Antibody substitutions at the surface of the mutator protein

The starting design is an antibody Fv, a heavy chain (HC) paired with a light chain (LC), modelled against the mutator protein, 7,8-dihydro-8-oxoguanine-triphosphatase. Every structure and outcome here is computed, and none has been measured.

Target: MTVRTPDPNPGWLSEGDLYEARSRLPMIYVEAVPVRLDPLGYVNEVGLLLQADDDASMIRSLVSGRVLYRETIRAALMRHIEKDLGPLALPQLPLSPVPFTVAEYFPAPSQTGFTDERQHAVSLAYVIPVTGECSPRQDALELTWMTPQEVLSPLVQAEFDGGRGELVKQALAFAGFNPA

Starting design: VH: EVQLQESGPSLVKPSQTLSLTCSVTGDSVTHSIQSWIRKFPGNKLEYMGYILINGRTSYHPSLKSRISITRDTSKNQYYLQLNSVTTEDTATYYCARFPQNYWGQGTSVTVSS VL: DIVLTQSPATLSVTPGDSVSLSCRASQSVGDFLHWYQQKSHESPRLLIKYATTRASGIPSRFSGSGSGTDFTLSINSVETEDFGMYFCQQDESDPLTFGGGTKLEIK

Backbone model:
């Protein structure tokens, strides 16, 4: 008996099918680094999610999720932005979004520096300006806005898992911010 | 508005364990880095250690054998435990929250027989 | 351990003077260097974060400069409320450390 809201995209997989797919295929993900821009177009704040880990621990995370069968990249980004930031986030997403990088996640530590113990995944990563009111969705997610300098600090970097701290560093290098 | 308040004994005997509590209101203790800092007589500050949102801790090397920082999310508190104290541990103890930079008012602890 | 050396240890000035406080790190801390003010019986108050960025609510007479190993806190036209202790602090690497402090006192 499921108690979760089903994924509205008809390409979703049951838990059993997802487990089997992860054992046989690289999975395709999108990740988004939500940003608020200053009037000059530089990144002023970065939106970071807090994800509960089962033992009263939290992990810094990003808007993310699978691209489903027959789903476009743009549709997947919009769906996961709404899922993680709510319907009023007002993302500025072009018609043909281009990732700032591709992160390759492996179940064991690798030369890529990206680790996800569940799967081998190829993640397309985007910087997404938002202008609306962001409210994290359920499942113990919280949203924190930090300045680029706060996010880049070694202390905050240590709170990321799976190499996502480095991913955020690359997002800031791509998008540009005013260090002072 | 996030607020931090230290509580605990003001006097501890040598060789005992110092136990302090930081009570956090206005946000969850798990949403930021929670730290303990102390100020010695003579206006010197020591960063004792911290606990990350993921529960990992880091301690000053000179304290590592006798310090513990823990938290309780249901009470929204985090704790300092310092074992085997000596008179050199006499200080004002602060809890602090970063990077947002919120500090408690500090609590004075004297270690004396 | 990164040692932060502050100089001078004490600085005696008249209100209205402009002053500079030095902090030197034993190895590079990039811009992960912060300045605090602490008055008697108060908690430390953040003045400057990340070497140059004034914290919210801090008057414009305070400014920070430097990167790497040499840092300066400047106070333009010292006011009577500015007297007290000033500390630099680095969070580039563990263990996190404070400088020894500079006391700003009335002449």

Numbering runs sequentially along each chain, and residues without an HC or LC label belong to the target. CDR-H2 lies along the strand bearing Met58, Ile59 and Arg60, while both chains meet the largely helical stretch from Gln149 to Glu159. Each variant is built on and compared with the reference, the best design up to that point.

1. What happens with LC p.Tyr50Ser? This CDR-L2 tyrosine rests against Gln149 and Glu150. Prediction: binding is much weaker, and the reference stands. No reliable pose emerges, perhaps because serine is too small to cover the helix surface as the ring does.

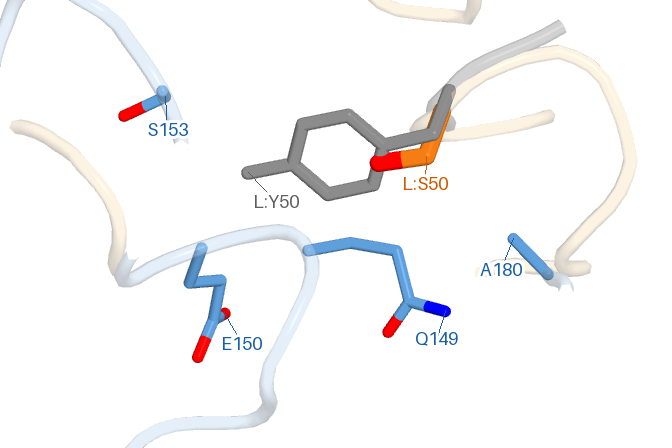
LC p.Tyr50Ser near target Gln149, Glu150, Ser153 and Ala180, with the old side chain gray, the new one orange and the target's residues blue. Here and below, any dashes link polar atoms that lie close in one sampled model; only those that persist from model to model count as bonds in the text.

2. How does HC p.Tyr50Arg/p.Gly55Tyr fare? Both sites are in CDR-H2, where the tyrosine packs against Leu155 and the glycine grazes Ser57. Prediction: the variant ranks far lower and is dropped. The complex cannot be modelled with confidence. A charge beside leucine or a bulky ring in place of glycine could be responsible, but the pair does not separate them.

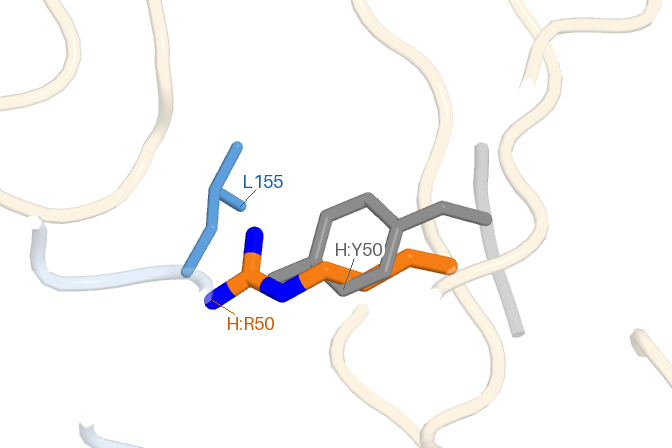
HC p.Tyr50Arg beside target Leu155.

3. What about HC p.Tyr50Gln alone? The same ring on Leu155 is replaced, this time by a neutral amide. Prediction: it comes out far behind and is set aside. Again there is no dependable pose. Since no charge is introduced, losing the aromatic surface against leucine is a likely cause, and may have mattered with arginine too.

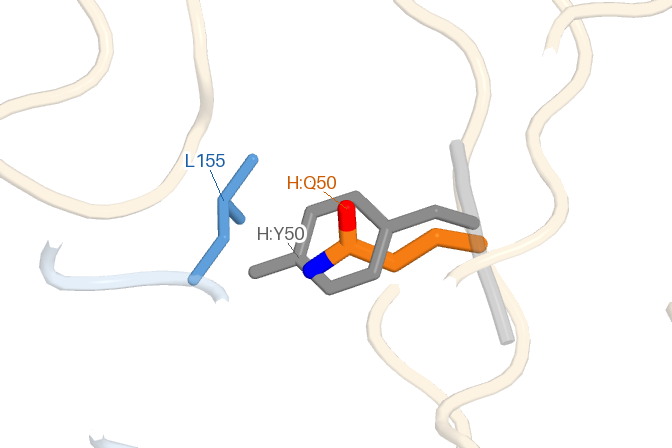
HC p.Tyr50Gln beside target Leu155.

4. What does HC p.Pro99Ile do? This CDR-H3 proline sits against Val156. Prediction: the substitution is harmless but offers no advantage, so the reference stays. Isoleucine packs against Glu150 instead, and neighbouring HC Phe98 picks up Leu155. The loop seems able to trade one contact for another.

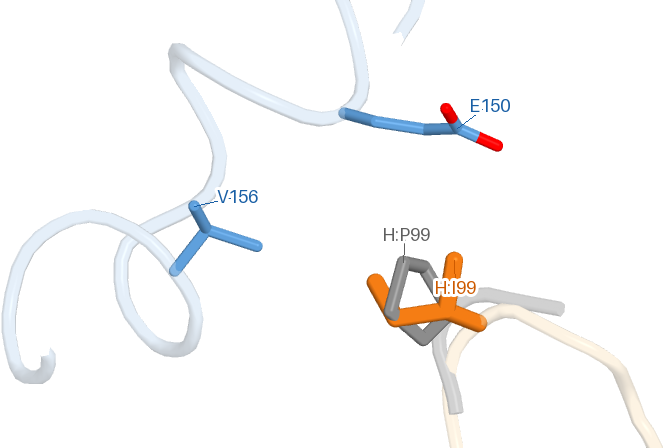
HC p.Pro99Ile with target Glu150 and Val156.

5. How does HC p.Ile53Tyr compare? The CDR-H2 isoleucine shares a backbone hydrogen bond with Met58 and nestles among Met58, Ile59, Arg60 and Glu159. Prediction: binding is far weaker, and isoleucine stays. The model finds no convincing placement. A long aromatic side chain probably crowds this space between strand and helix, which could also disturb the backbone pairing.

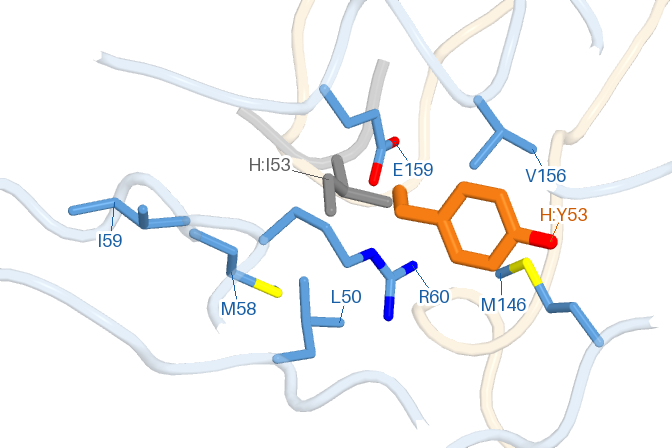
HC p.Ile53Tyr among target residues including Met58, Ile59, Arg60 and Glu159.

6. What follows from HC p.Asn54Gly/LC p.Asp91Leu? The CDR-H2 asparagine bonds to Met58 backbone to backbone, and the CDR-L3 aspartate brushes Pro154 and Leu155. Prediction: the pair is very harmful and is discarded. No trustworthy pose results. Glycine might loosen the strand pairing, or leucine might be ill suited to a polar position; neither is tested alone.

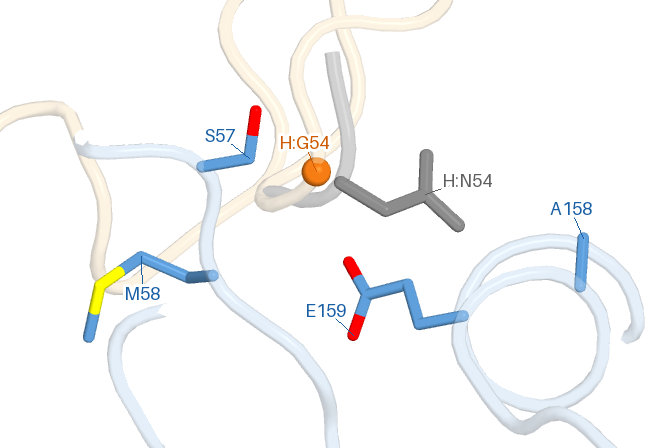
HC p.Asn54Gly with target Ser57, Met58, Ala158 and Glu159.

7. What is the effect of HC p.Ile33Pro? This CDR-H1 isoleucine lies against Leu155 and Glu159. Prediction: binding is stronger, and the variant becomes the reference. Proline keeps both partners. Elsewhere, HC His31 gains a hydrogen bond to Glu142, LC Tyr50 gains one to the Gln149 backbone, and HC Pro99 reaches Ser153. In exchange, LC Phe32 leaves Leu152 and Ser153, and LC Tyr50 leaves Glu150. Proline's own contacts do not explain the gain, though its compact, rigid ring may help the loop settle.

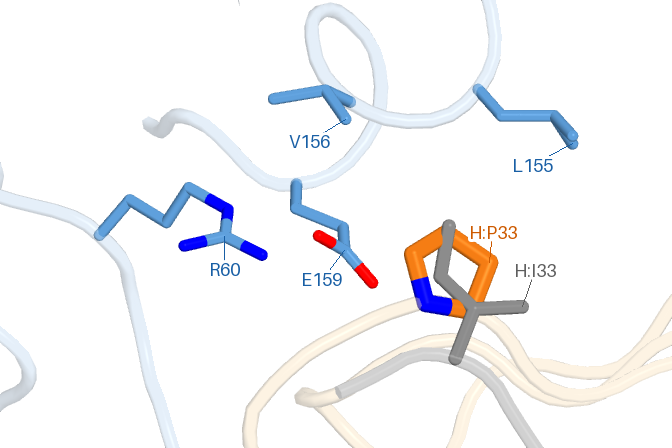
HC p.Ile33Pro with target Arg60, Leu155, Val156 and Glu159.

8. How does HC p.Ile53Tyr behave with HC Pro33 in place? The isoleucine has its earlier contacts, plus a hydrogen bond from its backbone to Glu159. Prediction: the variant ranks far lower and is not kept. It again lacks a credible pose, suggesting that the site is too tight for tyrosine in either background.

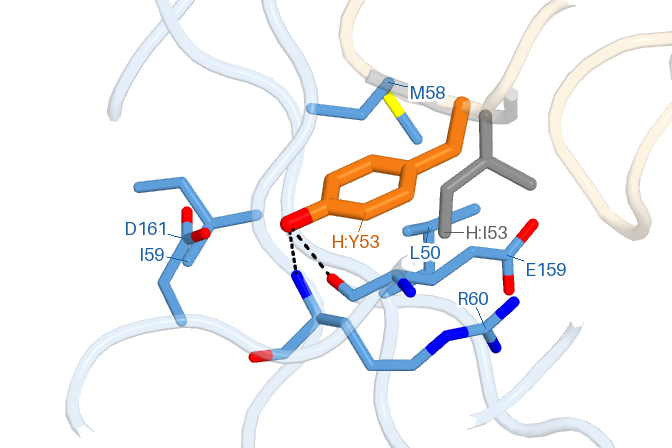
HC p.Ile53Tyr among target residues including Leu50, Met58, Ile59, Arg60 and Glu159.

9. Where does HC p.Arg56Pro/LC p.Tyr50Ile land? The CDR-H2 arginine now only skims Ala158, while the tyrosine packs against Gln149 and hydrogen-bonds to its backbone. Prediction: it comes out behind, leaving the reference unchanged. Proline makes no consistent target contact, and isoleucine keeps the Gln149 packing without the hydrogen bond. HC Asn54 gains a bond to the Ala158 backbone and a contact with Glu159. Losing tyrosine would fit the earlier serine result, but proline could be at fault as well.

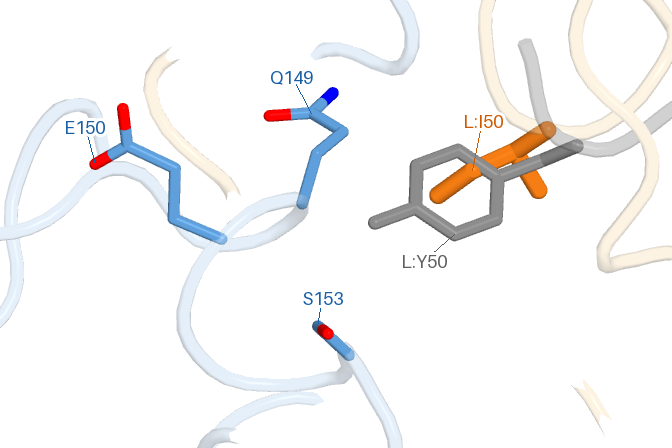
LC p.Tyr50Ile with target Gln149, Glu150 and Ser153.

10. What does HC p.Pro99Ser change? In this reference, the proline touches Glu150, Ser153 and Val156. Prediction: the variant ranks about level and is not adopted. Serine hardly reaches Glu150, and LC Tyr50 loses its bond to Gln149. However, HC Phe98 takes over Val156, LC Phe32 regains Leu152, and HC Asn54 bonds to the Ala158 backbone. As with isoleucine here, other residues appear to compensate.

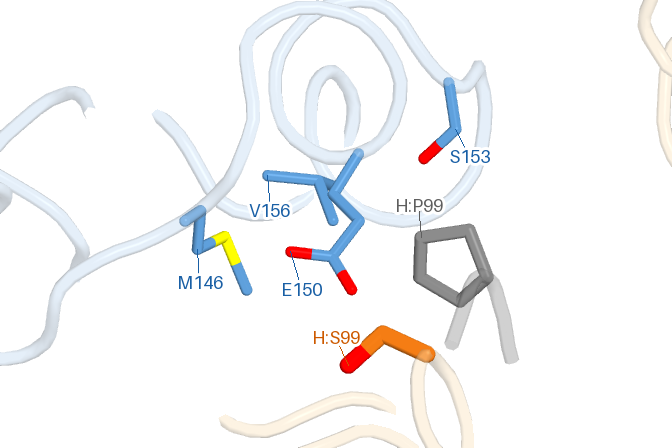
HC p.Pro99Ser with target Met146, Glu150, Ser153 and Val156.

11. What comes of LC p.Lys49Val? This framework lysine makes only glancing contact with Gln149 and Ala180. Prediction: binding is much weaker, so lysine remains. Valine has no lasting target contact, and HC Pro99 loses Ser153 and Val156, although HC Asn54, HC Phe98 and LC Phe32 gain contacts. These shifts do not account for so large a drop. Removing a positive charge near acidic Glu150 is one possible reason.

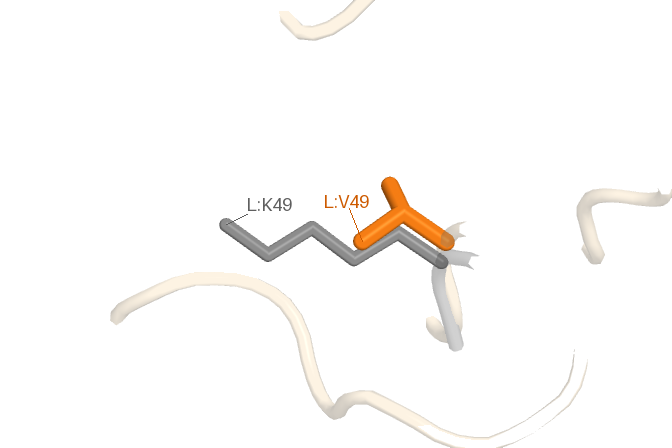
LC p.Lys49Val, with the old binder laid onto the new pose and no target residue near enough to draw.

12. How does HC p.Thr30Ile rank? The CDR-H1 threonine lightly touches Ala56 and Met58. Prediction: binding is essentially unchanged, and the reference holds. Isoleucine packs against Met58, a reasonable nonpolar match, but the position may be too peripheral for that to count.

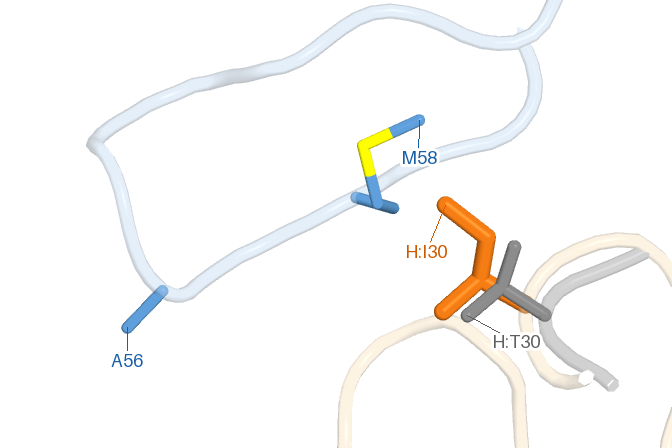
HC p.Thr30Ile with target Ala56 and Met58.

13. What happens with LC p.Asp91Glu? The aspartate just reaches Pro154. Prediction: the substitution is helpful and joins HC Pro33 in the new reference. Glutamate hydrogen-bonds to Ser153, and its extra carbon probably brings the same charge within reach of that partner. HC Leu52 adds Leu155, and HC His31 swaps its Glu142 hydrogen bond for packing against Glu142 and Met58. HC Pro99 loses Ser153 and Val156.

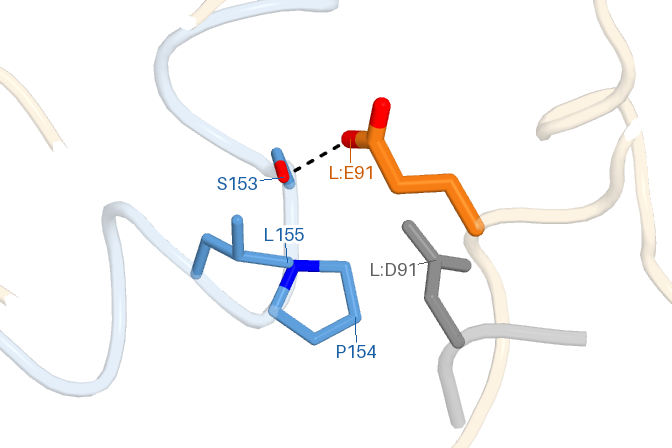
LC p.Asp91Glu with target Ser153, Pro154 and Leu155.

14. How does HC p.Thr30Ala/LC p.Asp31Phe fare? The threonine is in faint contact with Ala56 and Met58, and the CDR-L1 aspartate rests against Ala180. Prediction: the variant comes out ahead, and both substitutions are carried forward. Alanine merely grazes Met58, whereas phenylalanine spreads over Gln149, Leu152, Phe177 and Pro179. That largely nonpolar patch should suit a ring better than a carboxylate, but neither substitution is isolated, so the gain belongs to the pair.

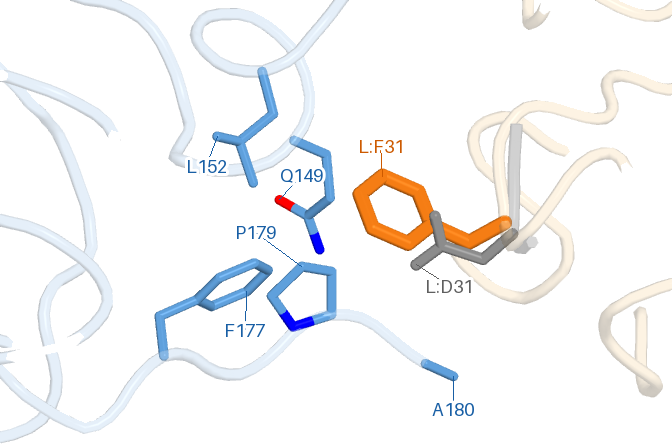
LC p.Asp31Phe with target Gln149, Leu152, Phe177, Pro179 and Ala180.

The best design overall carries HC p.Thr30Ala/p.Ile33Pro and LC p.Asp31Phe/p.Asp91Glu. Its predicted binding is much stronger than that of the starting design, and its interface is modelled with confidence.

Final design: VH: EVQLQESGPSLVKPSQTLSLTCSVTGDSVAHSPQSWIRKFPGNKLEYMGYILINGRTSYHPSLKSRISITRDTSKNQYYLQLNSVTTEDTATYYCARFPQNYWGQGTSVTVSS VL: DIVLTQSPATLSVTPGDSVSLSCRASQSVGFFLHWYQQKSHESPRLLIKYATTRASGIPSRFSGSGSGTDFTLSINSVETEDFGMYFCQQEESDPLTFGGGTKLEIK

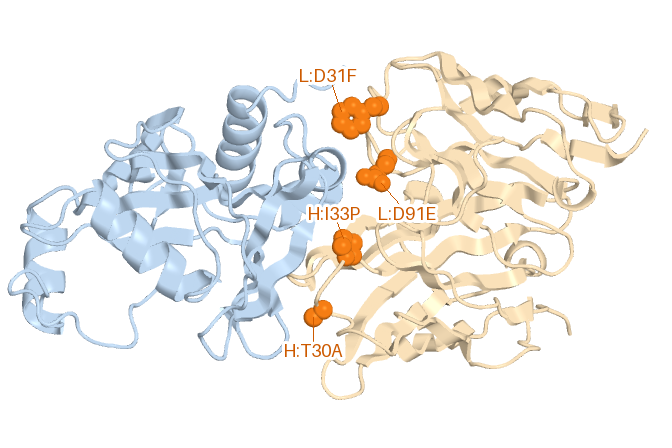
The whole final complex, with the target pale blue, the binder pale orange and the side chains that differ from the start as orange spheres.

Against this target, the predictions favor backbone pairing of HC Ile53 and HC Asn54 with Met58, with isoleucine fitting between strand and helix. Around Leu155 they favor nonpolar cover from aromatic HC Tyr50, compact HC Pro33, HC Leu52 and LC Leu96. Further along the helix they favor the ring of LC Tyr50 against Gln149 and Glu150, an acid long enough to reach Ser153 at LC 91, and LC Lys49, which forms a salt bridge with Glu150 in the final model. A ring at LC 31 fits the Leu152, Phe177 and Pro179 patch, though it is tested only in combination.

HC 30 and HC 99 tolerate the side chains tried. The predictions argue against tyrosine at HC 53, against trading either chain's Tyr50 for the non-aromatic residues tested, and against valine at LC 49, however slight the lysine's contacts may look.